Interviewer: The target is a DUF3293 domain-containing protein from Actinomycetes: MAHEHSDFQWTASSTLAQCTQGDYPWQHYLQTAVEFEGDRQAGTVWPVDCGEIGCEQPPLGPLHIITTVQPDSNPTSAENLARMAVLDHELQTAGIASITAIGVSFDGTHREESRAVFGLDDGQARALGLRFGQVAIFGWRGPRWSLLACATDRQEHRRWRWESLTTQ

The starting nanobody, numbered sequentially like the target, is: QVQLVESGGGLVQAGGSLRLSCTASGRTDSIRLMAWFRQAPGKEREFLATVSVRSGFAYYMDSVKGRFTISRDKGKNTVYLQMDSLKPEDTAVYYCTAGGSGRDGELYWGQGTQVTVSS

Predicted complex (target, then binder):
Amino acid sequence: MAHEHSDFQWTASSTLAQCTQGDYPWQHYLQTAVEFEGDRQAGTVWPVDCGEIGCEQPPLGPLHIITTVQPDSNPTSAENLARMAVLDHELQTAGIASITAIGVSFDGTHREESRAVFGLDDGQARALGLRFGQVAIFGWRGPRWSLLACATDRQEHRRWRWESLTTQ
Amino acid sequence: QVQLVESGGGLVQAGGSLRLSCTASGRTDSIRLMAWFRQAPGKEREFLATVSVRSGFAYYMDSVKGRFTISRDKGKNTVYLQMDSLKPEDTAVYYCTAGGSGRDGELYWGQGTQVTVSS
């Protein structure tokens, strides 16, 4: 059985906008690394000021990181997993390429499944994030890693460091 | 399935230094990151720093950046926390952690080692 977007409640845009007005959850998003799996591009991007290697030539992208986990909800609940399937279906129907990505807090205590989505500009990606109840999304293009609010104009930009899993 | 043992805690005067170490044993081949946390009495647990055991890449929280250095011993599942310019506010139990990757990555915790910084 396929779920549709209308089968779920999504966090309202006014609530999403309010969530961008202070440190929480914004500071937590700034301390989130993203893991990618795969044979040739497995690794982790750390959105920190530039290290030595990888700052100019990312192994992936341009891309955006988008989840469907609702603010302050359990990322592994059955409802949030079913929400992800809706995003997957809409991306597939629209012909938009995506791969699995895992958001991981810098301290390692929180993990959240997401999608790395290709082929969108920042405005399109923010609109998609807003449709799926997201306070903010990530963007990765060249030397820039971005945290982009979906319901407001708040943004923050970082450089990044890449830690490859395919090099011994 | 992974056991972590911290050592190196103790009593030190303010301005002094300590070096903590943490060794992982058991099924360690999946460990990718090791980290240090601390918890002072009555306070929430605080993340301090992490290091990749494979690459040596390290990240620090602002509260300890410049004073603490995390490192790992190549070829061993041992990490260190060098703590310099210690302050009474650094008094806490210090915990080592180890974790893998992927959606099922599990975080293992050590028993902790006490650090006490006297004025």

Designer: Every structure and binding outcome here is a prediction, with no measurement behind it.

Interviewer: Binder G99, in CDR3, has no steady target contact. How does G99T fare against the starting design?

Designer: It is predicted to fare better and becomes the working design. Threonine grazes target G108 and R111, so it may fill a small gap or steady the loop.

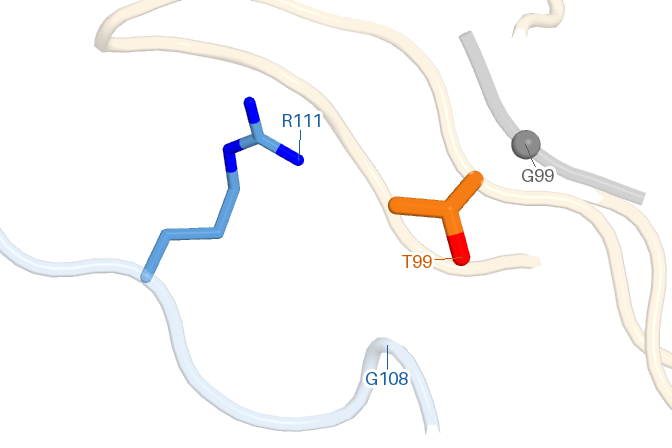
G99T near target G108 and R111, with the old side chain gray, the new one orange and target residues blue. Throughout, dashed lines are the polar contacts of just the one model drawn; the text counts only contacts that most of the models share.

Interviewer: Binder R54, in CDR2, rests against target L165 and hydrogen-bonds to its backbone. Does R54N raise, lower or preserve binding?

Designer: It roughly preserves predicted binding, so R54 stays. Asparagine only brushes target E163, suggesting that arginine's contacts are dispensable.

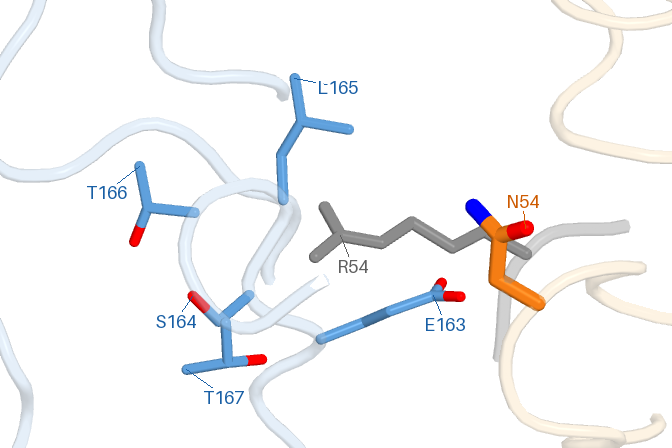
R54N near target E163, S164 and L165.

Interviewer: The backbone of binder G102, in CDR3, hydrogen-bonds to target E35 and R111. Any benefit from G102P?

Designer: None; it's a predicted liability. Proline keeps the bond to target R111 but, lacking an amide hydrogen, merely leans on E35. Binder G100 also loses its bond to target R111, so the loop may be distorted.

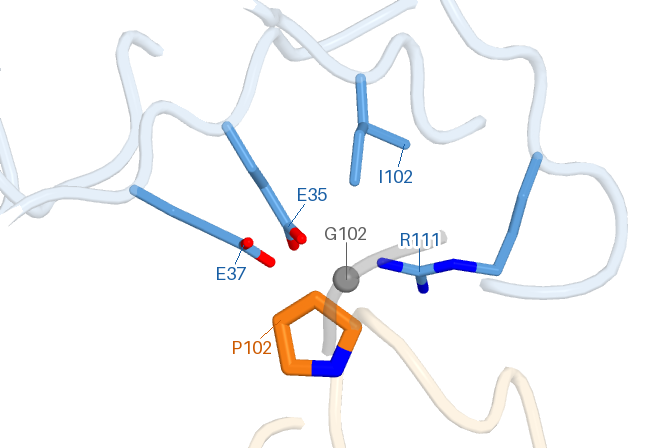
G102P near target E35 and R111.

Interviewer: Binder Y59, in CDR2, lies against target V48 and F106. What happens to predicted affinity with Y59S?

Designer: It falls sharply. Serine still meets target F106 but loses V48, and is probably too small to cover this hydrophobic patch.

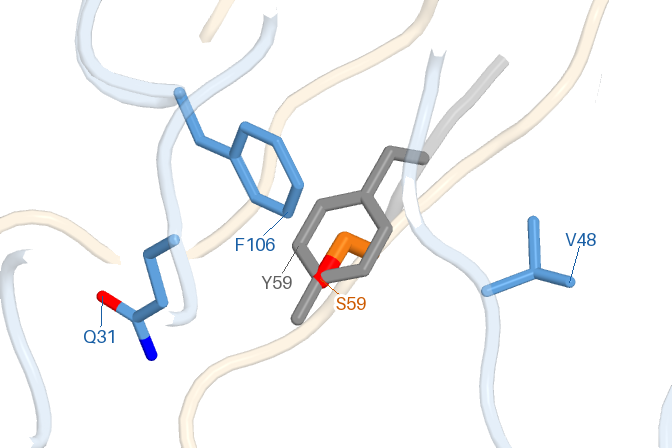
Y59S near target V48 and F106.

Interviewer: Binder F57, also in CDR2, contacts target W46, V48 and R161. How does F57K compare with the working design?

Designer: It is predicted to fare far worse. Lysine trades those contacts for a salt bridge to target E52, which apparently cannot replace the ring's packing.

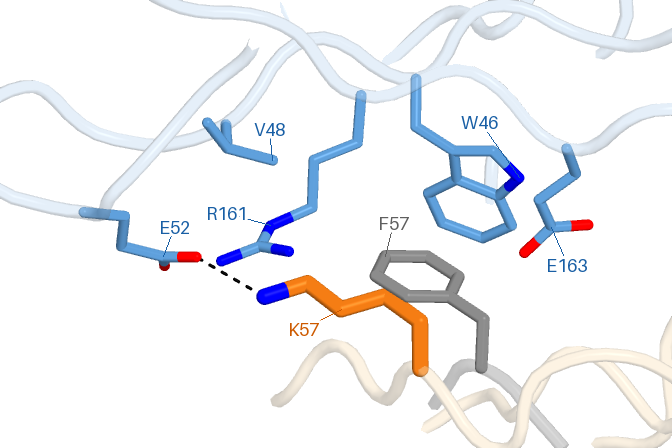
F57K near target W46, V48, E52 and R161.

Interviewer: Consider R54S, again removing the arginine beside target L165. Does it raise, lower or preserve binding?

Designer: Modelled binding is about the same, and R54 stays. Serine hydrogen-bonds to target E163 instead. This position seems tolerant of different polar side chains.

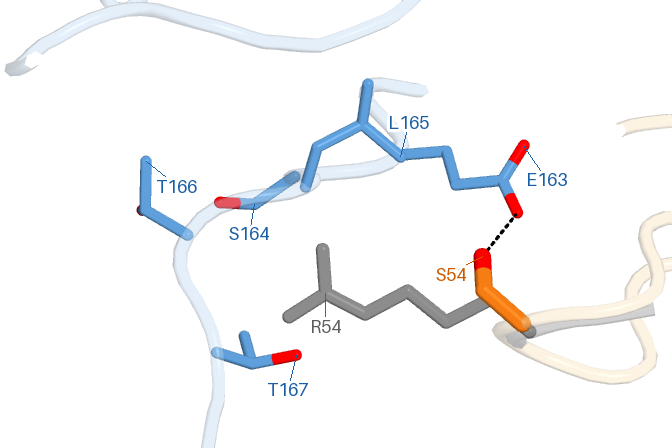
R54S near target E163, S164 and L165.

Interviewer: Binder S55, in CDR2, touches and hydrogen-bonds to target E163. Any benefit from S55L?

Designer: No, a predicted cost. Leucine touches target E163 without hydrogen-bonding, and binder S52 loses its bond there too. The carboxylate probably prefers hydroxyl partners to a hydrocarbon.

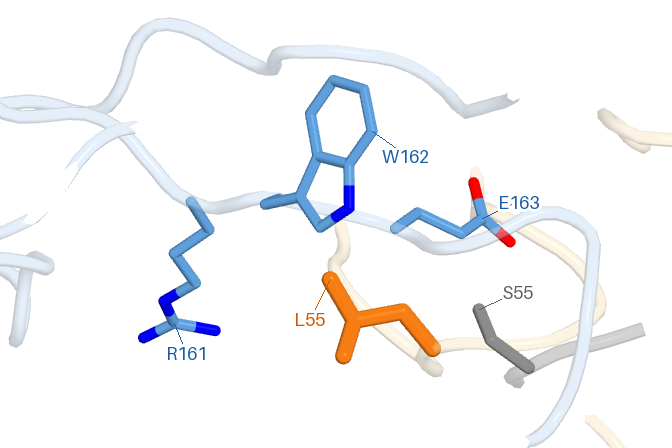
S55L near target R161 and E163.

Interviewer: Y59R replaces the tyrosine against target V48 and F106. How does predicted affinity change?

Designer: It drops steeply. Arginine keeps target F106 and forms a salt bridge with D49, but loses V48. As with serine, the missing aromatic ring is the likely cause.

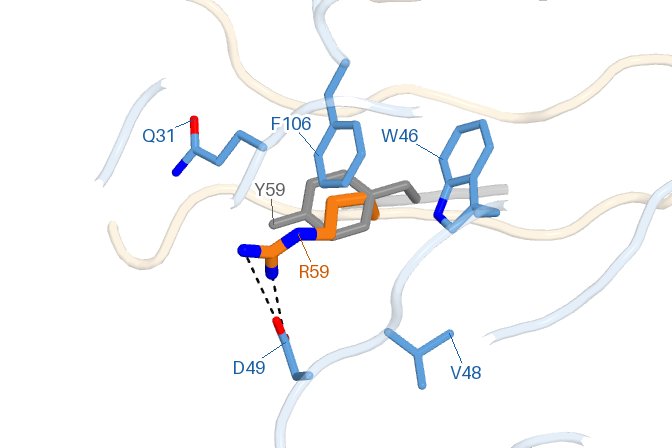
Y59R near target V48, D49 and F106.

Interviewer: Binder S101, in CDR3, only skims target E35, E37 and R111. How does the S101R candidate fare?

Designer: Better, by prediction, and it joins G99T in the working design. Arginine forms a salt bridge with target E37, hydrogen-bonds to T44 and the backbones of F36 and G43, and lies against E35 and L165. Its reach and charge plausibly suit this acidic patch.

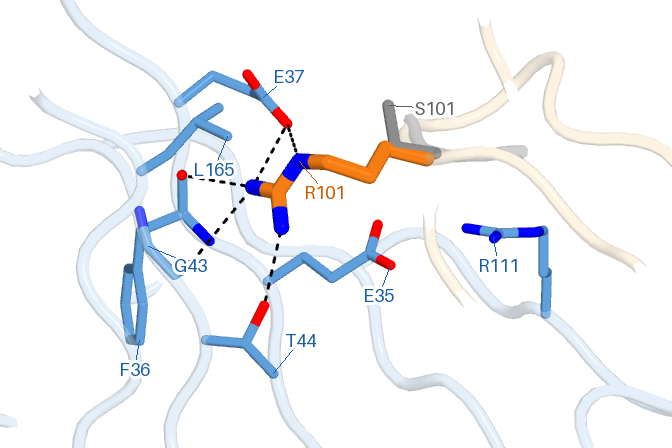
S101R near target E35, E37, T44 and L165.

Interviewer: Binder L107, in CDR3, sits against target G108 and T109. Does L107Y raise, lower or preserve binding?

Designer: It lowers predicted binding. Tyrosine keeps both contacts, while binder T99 loses a hydrogen bond to target R111. The larger ring may disturb its neighbors, though the evidence is thin.

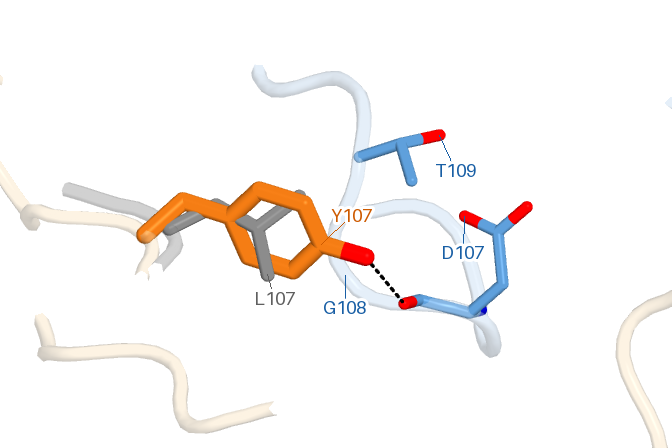
L107Y near target G108 and T109.

Interviewer: Binder R32, in CDR1, now scarcely reaches target L165. Any benefit from R32L?

Designer: Yes, a predicted benefit, and it is carried forward. Leucine nestles against target E35, T44 and V104, while binder L33 gains target G108 and binder T50 shifts from target W46 to F106. A compact hydrophobic side chain seems to fit better here.

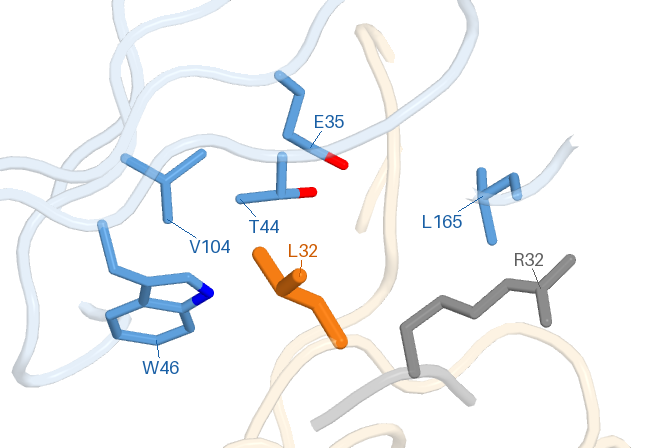
R32L near target E35, T44, V104 and L165.

Interviewer: Binder E106, in CDR3, lightly touches target R111. Describe the change in predicted affinity with E106W.

Designer: It holds about steady, so E106 stays. Tryptophan finds no lasting contact, which may explain why its bulk adds nothing. Binder G105 loses a backbone bond to target R111 without evident cost.

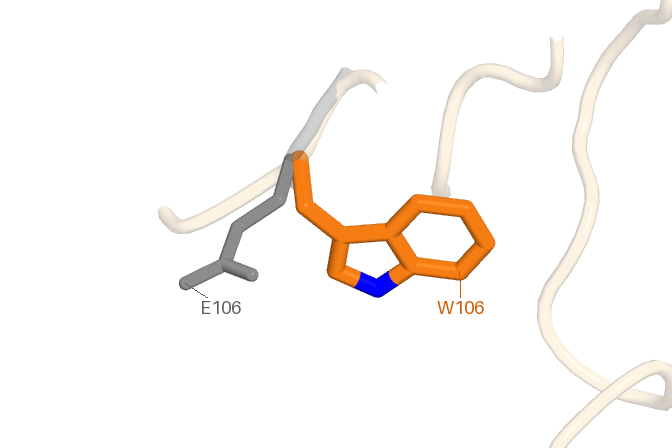
E106W, with no target residue close enough to be drawn.

Interviewer: Binder A35, in CDR1, just reaches target D107. How does A35V fare?

Designer: It is predicted to fare worse. Valine makes fuller contact with target D107, but binder L33 loses target G108. The extra bulk may shift how the surfaces meet.

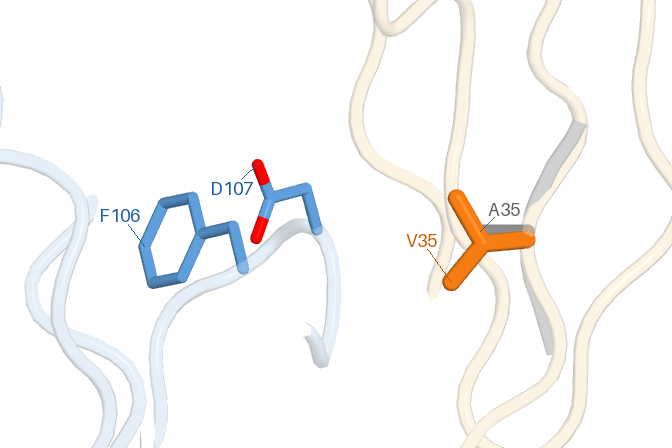
A35V near target F106 and D107.

Interviewer: Binder L33, in CDR1, contacts target W46 and G108. Does L33W raise, lower or preserve binding?

Designer: It lowers modelled binding. Tryptophan lies against target W46 and E163, while binder L32 leaves target E35, T44 and V104 for L165. The large ring probably displaces its neighbor from a better seat.

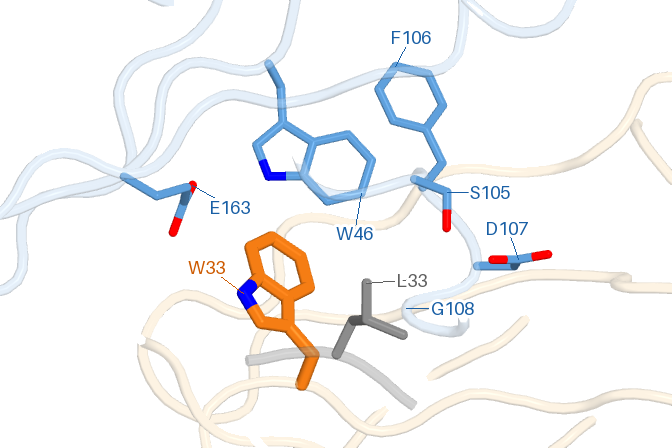
L33W near target W46, G108 and E163.

Interviewer: Any benefit from L33I, replacing that same leuc­ine against target W46 and G108?

Designer: No predicted benefit or harm, so L33 stays. Isoleucine loses target G108 but keeps W46, and binder L32 keeps its contacts. Staying near leucine's size appears sufficient.

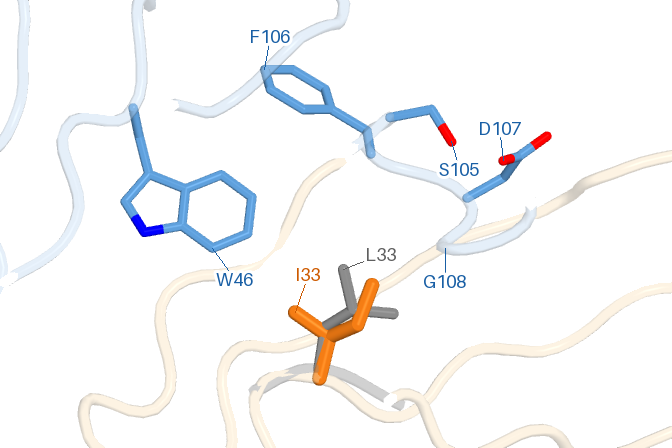
L33I near target W46 and G108.

Interviewer: A35N replaces the alanine grazing target D107. What happens to predicted affinity?

Designer: It falls a long way. Asparagine only skims target F106 and D107. Binder L32 loses target T44 and V104, and binder L33 loses target G108. Taken with valine, this suggests there is little room, with polarity perhaps adding to the cost.

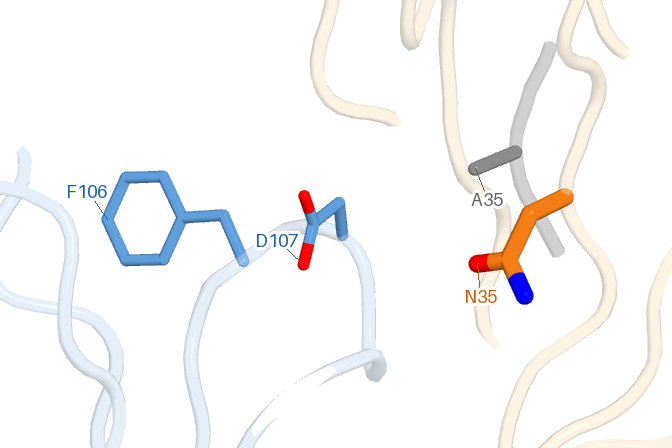
A35N near target F106 and D107.

Interviewer: How does F57H fare, replacing the ring against target W46, V48 and R161?

Designer: About equally in the prediction, so F57 stays. Histidine rests on target W46 and hydrogen-bonds to R161, while binder K65 gains a salt bridge to target D49. Unlike lysine, histidine keeps a flat ring at position 57, which may be what matters.

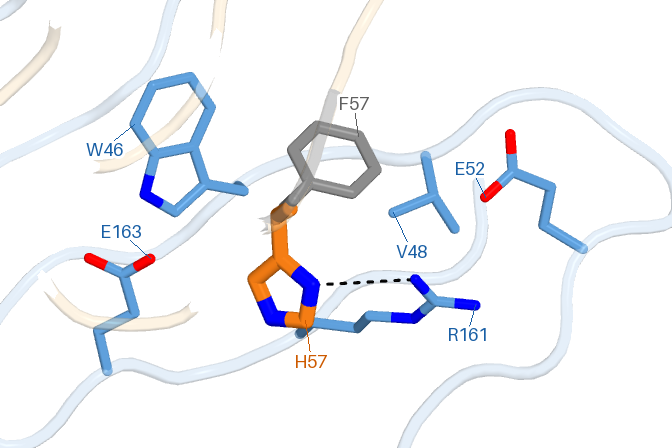
F57H near target W46, V48 and R161.

Interviewer: Which candidate is best overall?

Designer: R32L/G99T/S101R, which has a confidently modelled interface and is predicted to bind far better than the start: QVQLVESGGGLVQAGGSLRLSCTASGRTDSILLMAWFRQAPGKEREFLATVSVRSGFAYYMDSVKGRFTISRDKGKNTVYLQMDSLKPEDTAVYYCTATGRGRDGELYWGQGTQVTVSS

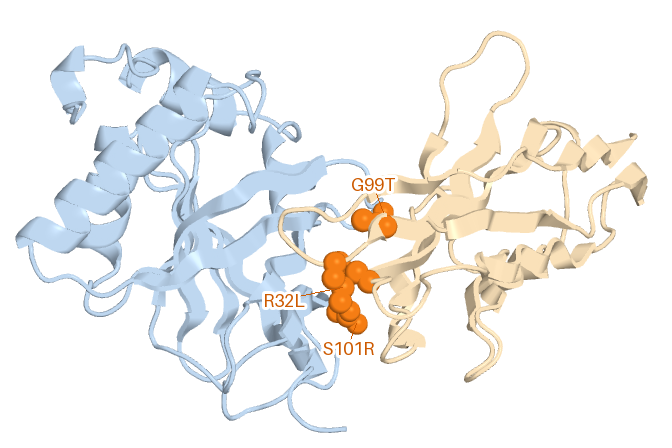
The final complex, with the target pale blue, the binder pale orange and the R32L/G99T/S101R side chains as orange spheres.

Interviewer: What does this target want from a binder?

Designer: The predictions favor aromatic rings at binder positions 57 and 59, covering the surface around target W46, V48 and F106. Alongside them, they favor leucine at binder position 32, leucine or isoleucine at 33, and a small alanine at 35. Binder framework residues F37 and F47 also meet the target loop around D107, though no replacement tests them.

Among the polar contacts, they favor serine at binder position 55, sharing target E163 with binder S52, and glycine at 102 for backbone bonds to target E35 and R111. Threonine is preferred at binder position 99, beside target G108, and arginine at 101. That arginine retains only target L165 in the final model, so its salt bridge is an uncertain explanation.

The predictions argue against trading the rings for salt bridges, putting proline at binder position 102 or leucine at 55, and adding bulk at 33, 35 or 107. The replacements tried at binder positions 54 and 106 make little predicted difference.